# Refining a minibinder against a Mesorhizobium NTF2 family protein

The target is a nuclear transport factor 2 (NTF2) family protein from Mesorhizobium, or possibly one domain of it. Its binding site is built from several strands, bordered by loops and a short stretch of helix. The binder is a 68-residue minibinder.

Target sequence: MENLQRKLHMTPQECSRIVKLLEAARINDWDRFKALSDGDFANDQSMREQFDGSRLIIDYDRINLEQQFGFGVNSDGFRLITGRLVPRDDQRQHVILTIYSKNLNDGTFISVWTFHEDLDVSSI

Starting binder: MSKFERKLSKIIAHFKKNFDKESLKEAMEKLYDFKSTDSFFSSLFGNIEVSKEDFLEIADEIIDEFFD

This is the structural model for those sequences.
Amino acid sequence: MENLQRKLHMTPQECSRIVKLLEAARINDWDRFKALSDGDFANDQSMREQFDGSRLIIDYDRINLEQQFGFGVNSDGFRLITGRLVPRDDQRQHVILTIYSKNLNDGTFISVWTFHEDLDVSSI
Amino acid sequence: MSKFERKLSKIIAHFKKNFDKESLKEAMEKLYDFKSTDSFFSSLFGNIEVSKEDFLEIADEIIDEFFD
């Protein structure tokens, strides 16, 4: 009995939210993208600019949560999910989607931290 | 600038766009002992050789420079 979400060490709720976030980006629905983040953006204008740029880079047909998403924790149980999304244009950098996640008694708190192109030009 | 400091500066620059000065300092505290399957983050946080105090002092200096 294999659960793809368990293989990635993400919960079903985390995976579902990620799919919804990426769908909102695909169809250019900023209001829904923002509403899907439980945490407020410290800089709405910056996140809007990231949304506007990143959504145009991503190859949505190649999205694969198992292969493209990593999971991390610290000693206090702080959970961070990092997606490295393949661009449509092979000459561009991957798009990084970083999500803070916290389990609550009545659900999962999910907050988008970053959604922009990888800036490390020295790699690759 | 040391190799460690250059890597840390790049990660802070990656997050800077979405944080204010104080929230970014708080985020860096959470990342000191962060363990991740993602190579982007594990290249720095998986191999931190300085103390937490030194790490945060260096991070605070970089953050202050970006916001000043």

All structures and outcomes here are model predictions, untested by experiment. Each trial makes one mutation in the current lead, the best design so far, and is compared with it.

## Trial 1

Q: What does F15Y do in the binder's first helix?

A: Predicted binding is reduced, and the mutation is dropped. F15 rests against target T98, W113 and T114, whereas the tyrosine variant has no reliable pose. Tyrosine adds only a hydroxyl, so the spot may lack either room or a hydrogen-bond partner for it.

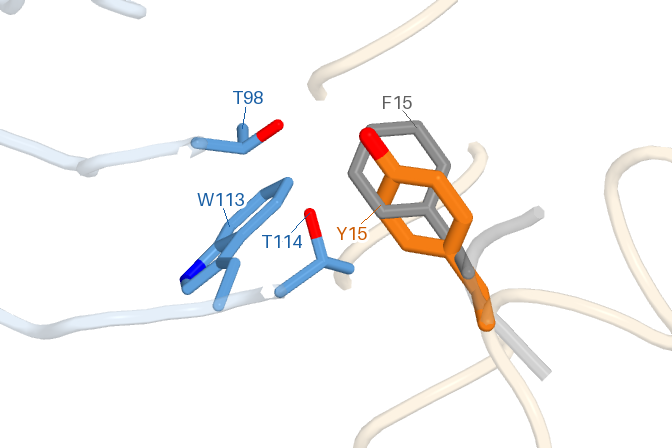
F15Y beside target T98, W113 and T114, with the old side chain gray, the new one orange and target residues blue. The close-ups each come from a single predicted structure, whose polar contacts are dashed; only those that persist from model to model count as bonds in the text.

## Trial 2

Q: How does the binder fare with F19T, in the loop after helix 1?

A: Predicted binding is much weaker, so F19 stays. Its ring lies against target W113, and with threonine the complex cannot be modelled with confidence. A small, polar side chain probably cannot cover the tryptophan's broad face.

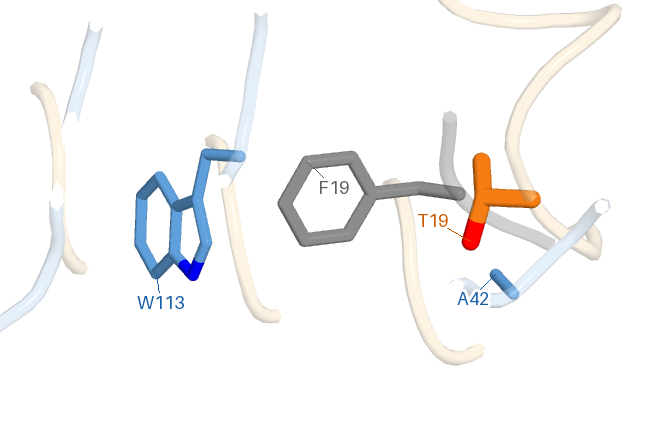
F19T with target A42 and W113.

## Trial 3

Q: What follows from K35Y in helix 2?

A: Predicted binding is reduced, and lysine is retained. K35 forms a backbone-to-backbone hydrogen bond with target V73, while the variant's placement is uncertain. Tyrosine could make the same backbone bond, so the contacts leave the loss unexplained.

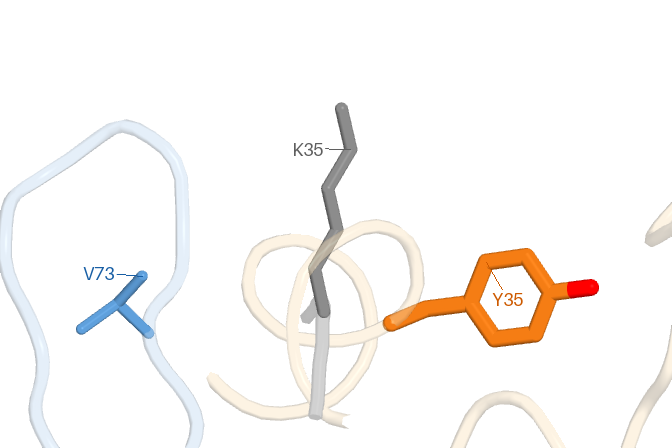
K35Y, with the variant laid onto the earlier design's pose, near target V73.

## Trial 4

Q: What happens with F41E in the binder's third helix?

A: Predicted binding is about unchanged, and the current lead stands. Binder F41 presses on target L80 and T82, but glutamate finds no lasting partner. Elsewhere, binder K30 leaves target N74 and F78 and joins binder L31 on target W113, which binder N18 no longer leans on. Binder F34 also reaches target R79. These shifts may offset the missing ring.

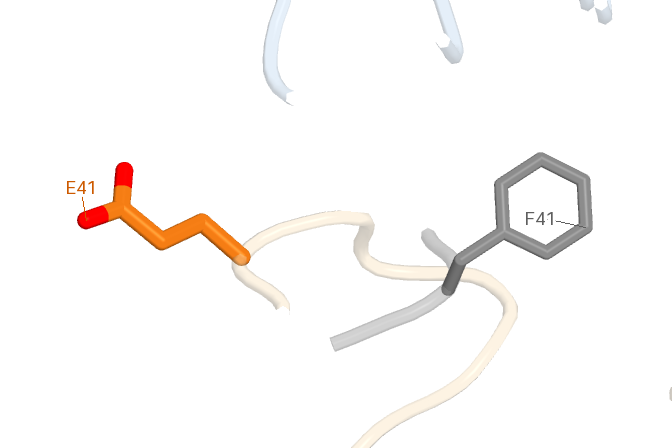
Binder F41E, with the old binder laid onto the new pose and no target residue close enough to draw.

## Trial 5

Q: What is the effect of H14P in helix 1?

A: Predicted binding is improved, and this becomes the current lead. H14 contacts target I96, T114 and H116, hydrogen-bonding to the last. Proline instead nestles against target H116 and L119, and its backbone bonds to Q50.

Nearby, binder K17 switches its backbone bond from target S46 to N43, and binder N18 stops leaning on target W113. Binder K30 trades target N74 for W113, and binder F34 gains target R79. Proline often bends a helix, so the benefit may come from reseating the binder.

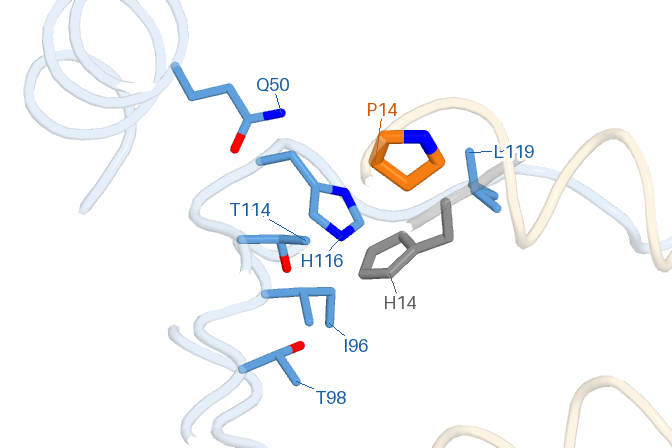
H14P among target Q50, I96, T98, T114, H116 and L119.

## Trial 6

Q: How does K10L, earlier in helix 1, compare?

A: It leaves predicted binding essentially unchanged and is not adopted. Lysine touches target V121, and leucine extends that contact to L119 and I124. Leucine suits these nonpolar neighbours, but lysine's hydrocarbon stem may already serve well enough.

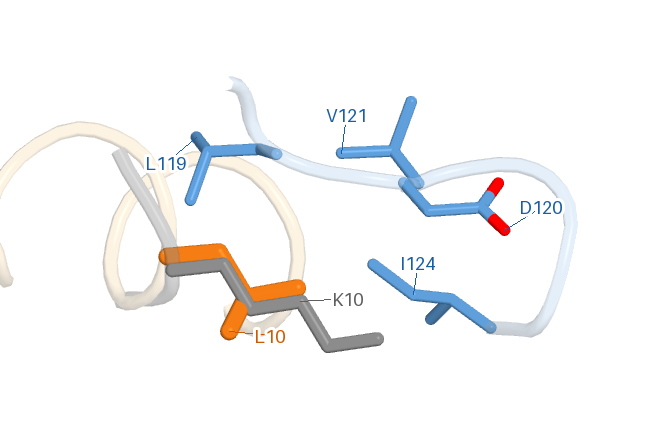
K10L near target L119, D120, V121 and I124.

## Trial 7

Q: What does F40L do in helix 3?

A: The variant has weaker predicted binding and is set aside. F40 sits against target T82 and R84, while leucine merely grazes D118. Binder F34 loses target R79 and binder F41 loses target L80, although binder F15, N18 and K30 gain target T98, M47 and F78, respectively. This position seems to need an aromatic ring's reach.

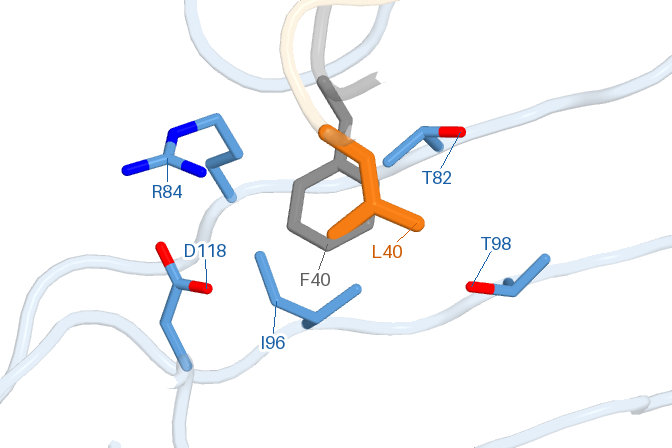
F40L with target T82, R84, I96, T98 and D118.

## Trial 8

Q: What comes of T37Y, in the loop between helices 2 and 3?

A: Predicted binding is reduced, so threonine remains. T37 only brushes target G72 and V73, whereas tyrosine lies firmly against them, and binder N18 gains a backbone bond with target A42. The added contacts do not explain the loss. Perhaps the bulky ring strains the loop.

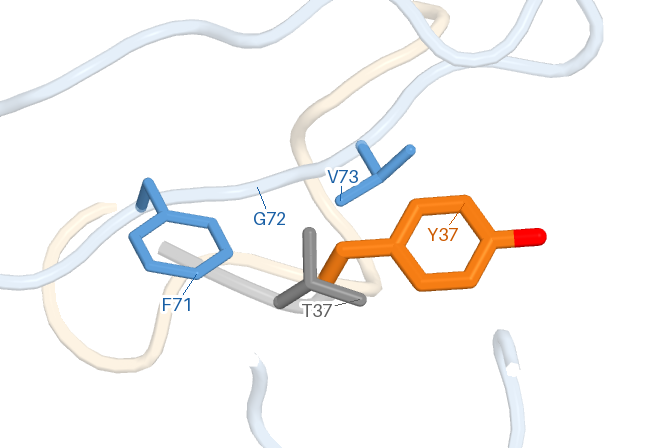
T37Y beside target F71, G72 and V73.

## Trial 9

Q: And D38E, in the same loop?

A: Weaker predicted binding leaves the current lead in place. Aspartate lightly touches target G72. The longer glutamate skims target G70, F71, G72, L80 and T82 without settling on any, and binder F41 loses target L80. The extra length may push a charge toward largely nonpolar surface.

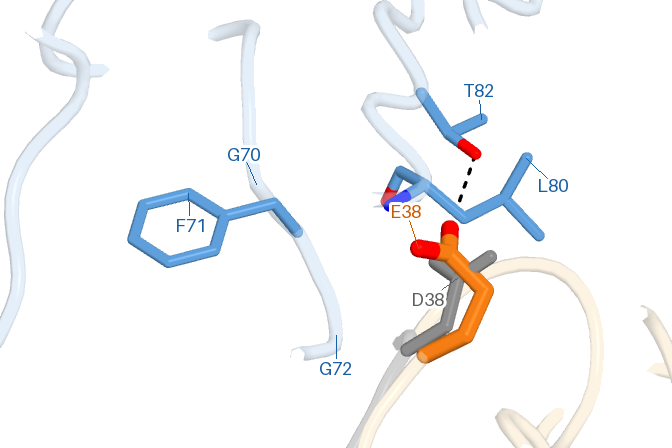
D38E near target G70, F71, G72, L80 and T82.

## Trial 10

Q: What is the result of F40Y in helix 3?

A: Predicted binding is stronger, and Y40 joins P14 in the current lead. Phenylalanine contacts target T82 and R84. Tyrosine keeps T82, exchanges R84 for I96 and D118, and hydrogen-bonds to D118. Binder N18 also gains target M47, and binder F41 gains target T98. Tyrosine plausibly succeeds by preserving the ring that leucine lacks while offering a hydroxyl to an acidic partner.

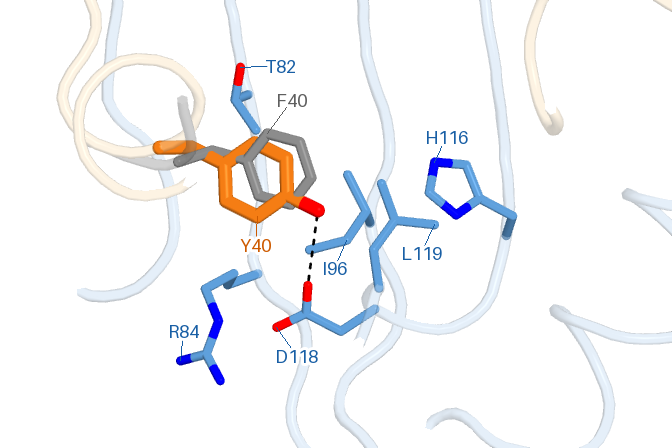
F40Y among target T82, R84, I96, H116, D118 and L119.

## Trial 11

Q: What does S43D do further along helix 3?

A: Predicted binding is about the same, and serine stays. Neither side chain makes a persistent contact with the target, so the new charge probably has little to act on.

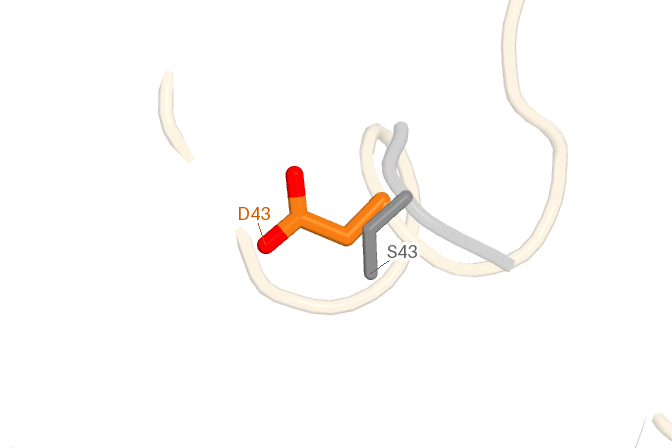
S43D, with no target residue close enough to draw.

## Trial 12

Q: How does K10L behave now that Y40 is present?

A: Again predicted binding is roughly unchanged, and K10 is kept. This time lysine and leucine both rest on target V121 and I124. In both backgrounds, the position appears to accept either a charged or a nonpolar tip.

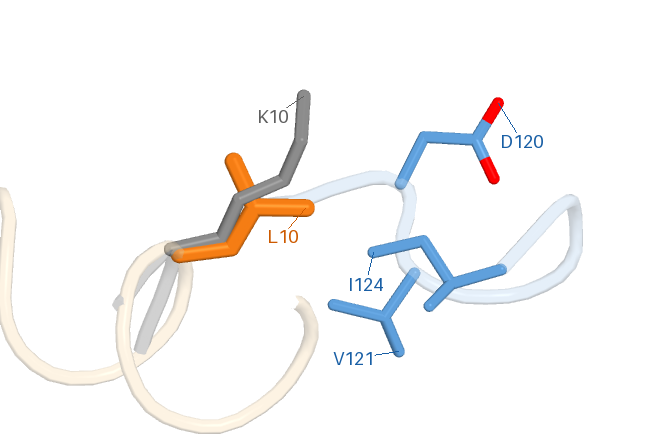
K10L beside target D120, V121 and I124.

## Trial 13

Q: What happens with F34L in helix 2?

A: Predicted binding is little changed, so the current lead holds. F34 spreads across target G72, V73, N74, F78, R79, L80 and Y100. Leucine retains only V73, N74 and L80. Modest hydrophobic cover may be sufficient here, despite the ring's wide footprint.

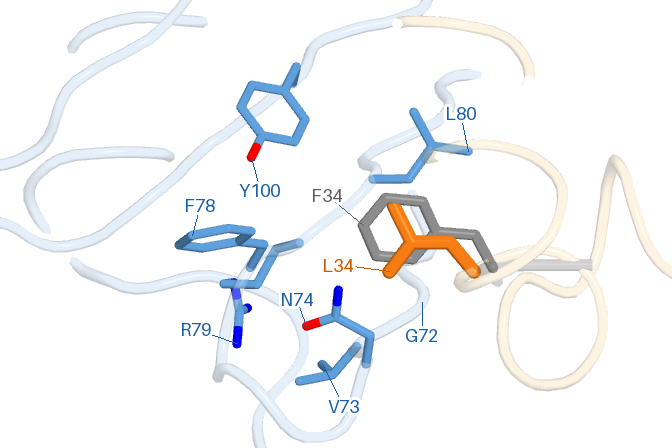
F34L among target G72, V73, N74, F78, R79, L80 and Y100.

## Trial 14

Q: What is the effect of I11L in helix 1?

A: This mutation reduces predicted binding and is discarded. Isoleucine makes glancing contact with target L119 and V121, and leucine with L119 alone. So small a difference hardly explains the result. The altered branching might disturb the binder's own packing.

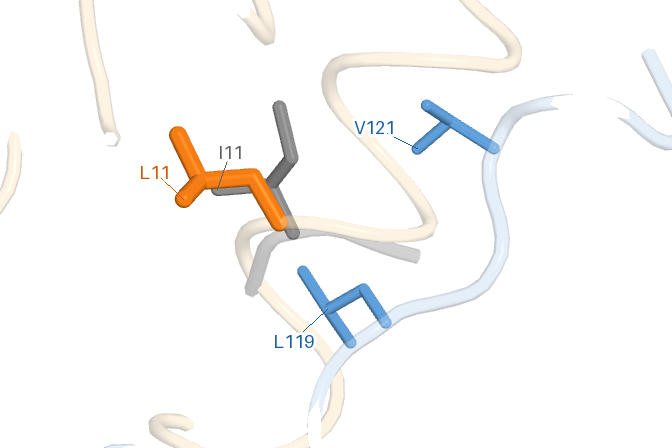
I11L near target L119 and V121.

## Trial 15

Q: How does the binder fare with F34Y in helix 2?

A: Predicted binding is effectively unchanged, and phenylalanine is retained. Tyrosine keeps all the ring's partners and adds hydrogen bonds to target N74 and the backbone of target F78. These may only repay the cost of taking the hydroxyl out of water. Together with F34L, this suggests a tolerant position.

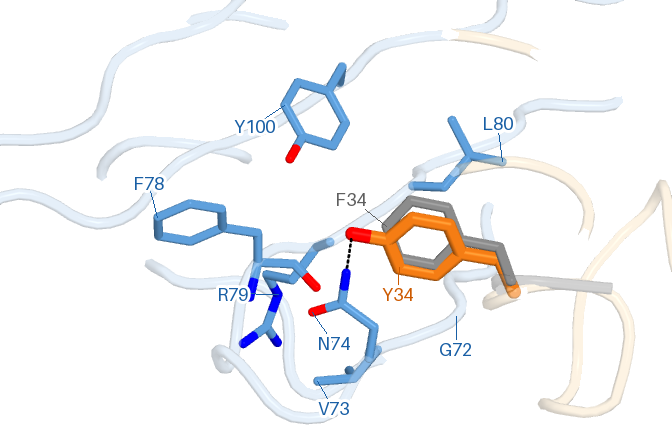
F34Y with target G72, V73, N74, F78, R79, L80 and Y100.

## Trial 16

Q: What follows from F15K in helix 1?

A: Predicted binding is sharply reduced, so F15 stays. In the current lead it contacts target W113 and T114, but the lysine variant has no dependable pose. With the tyrosine result, this suggests a spot that dislikes a polar tip and suffers more when a charge replaces the ring.

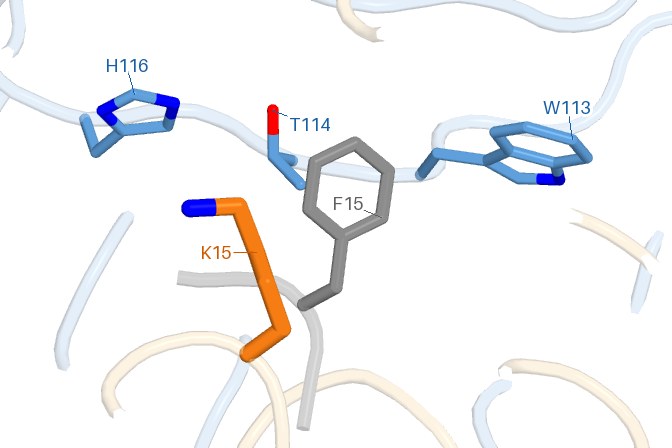
F15K, with the variant laid onto the earlier design's pose, near target W113, T114 and H116.

## Trial 17

Q: What does K30L do in helix 2?

A: Predicted binding is improved, and L30 enters the current lead. Lysine and leucine both lie against target Y100 and W113, so the partners alone do not explain the gain. Leucine likely covers these aromatic rings without the cost of partly burying a charge.

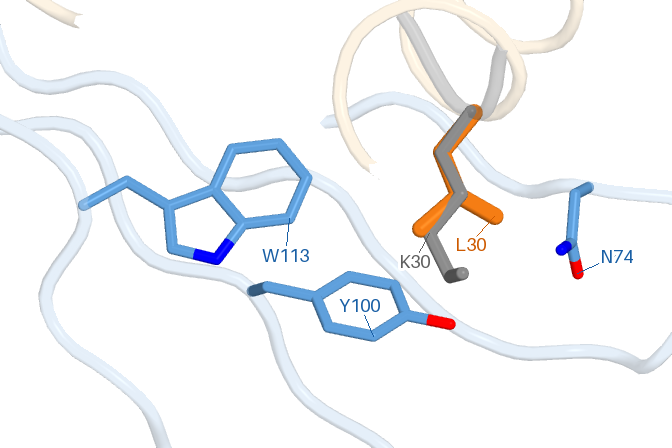
K30L beside target N74, Y100 and W113.

## What this target wants from a binder

The best design carries H14P, F40Y and K30L. Its predicted binding is much stronger than the starting binder's, and its interface is modelled with confidence.

Final binder: MSKFERKLSKIIAPFKKNFDKESLKEAMELLYDFKSTDSYFSSLFGNIEVSKEDFLEIADEIIDEFFD

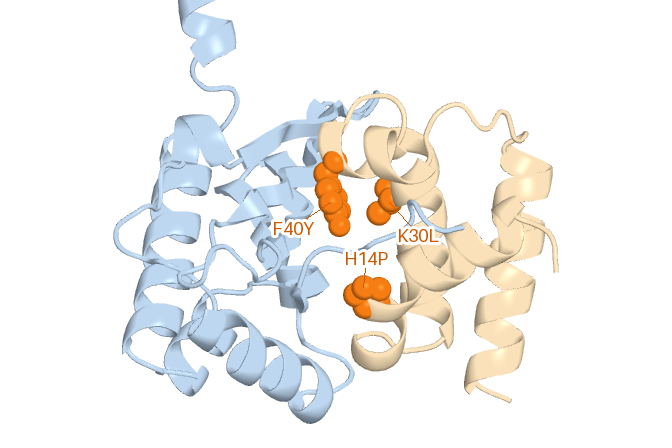
The whole final complex, with the target pale blue, the binder pale orange and the side chains that differ from the start as orange spheres.

The predictions favor nonpolar cover around target W113, supplied by binder F15, F19, A27 and L30. Phenylalanine is preferred at binder positions 15 and 19, and leucine over lysine at 30. They also favor proline at binder position 14, beside target H116 and L119, and tyrosine at 40, where it can bond to target D118. Binder N18 adds hydrogen bonds to target A42, S46, Q50 and W113, though it is never varied.

Binder position 34 covers the target's strands but accepts phenylalanine, leucine or tyrosine, and the substitutions tried at 10, 41 and 43 make little difference. The predictions argue against polar or charged replacements at binder positions 15 and 19, leucine at 11 or 40, tyrosine at 35 or 37, and glutamate at 38. Overall, they favor side chains matched to their neighbours in shape and polarity, since extra contacts alone often bring no gain.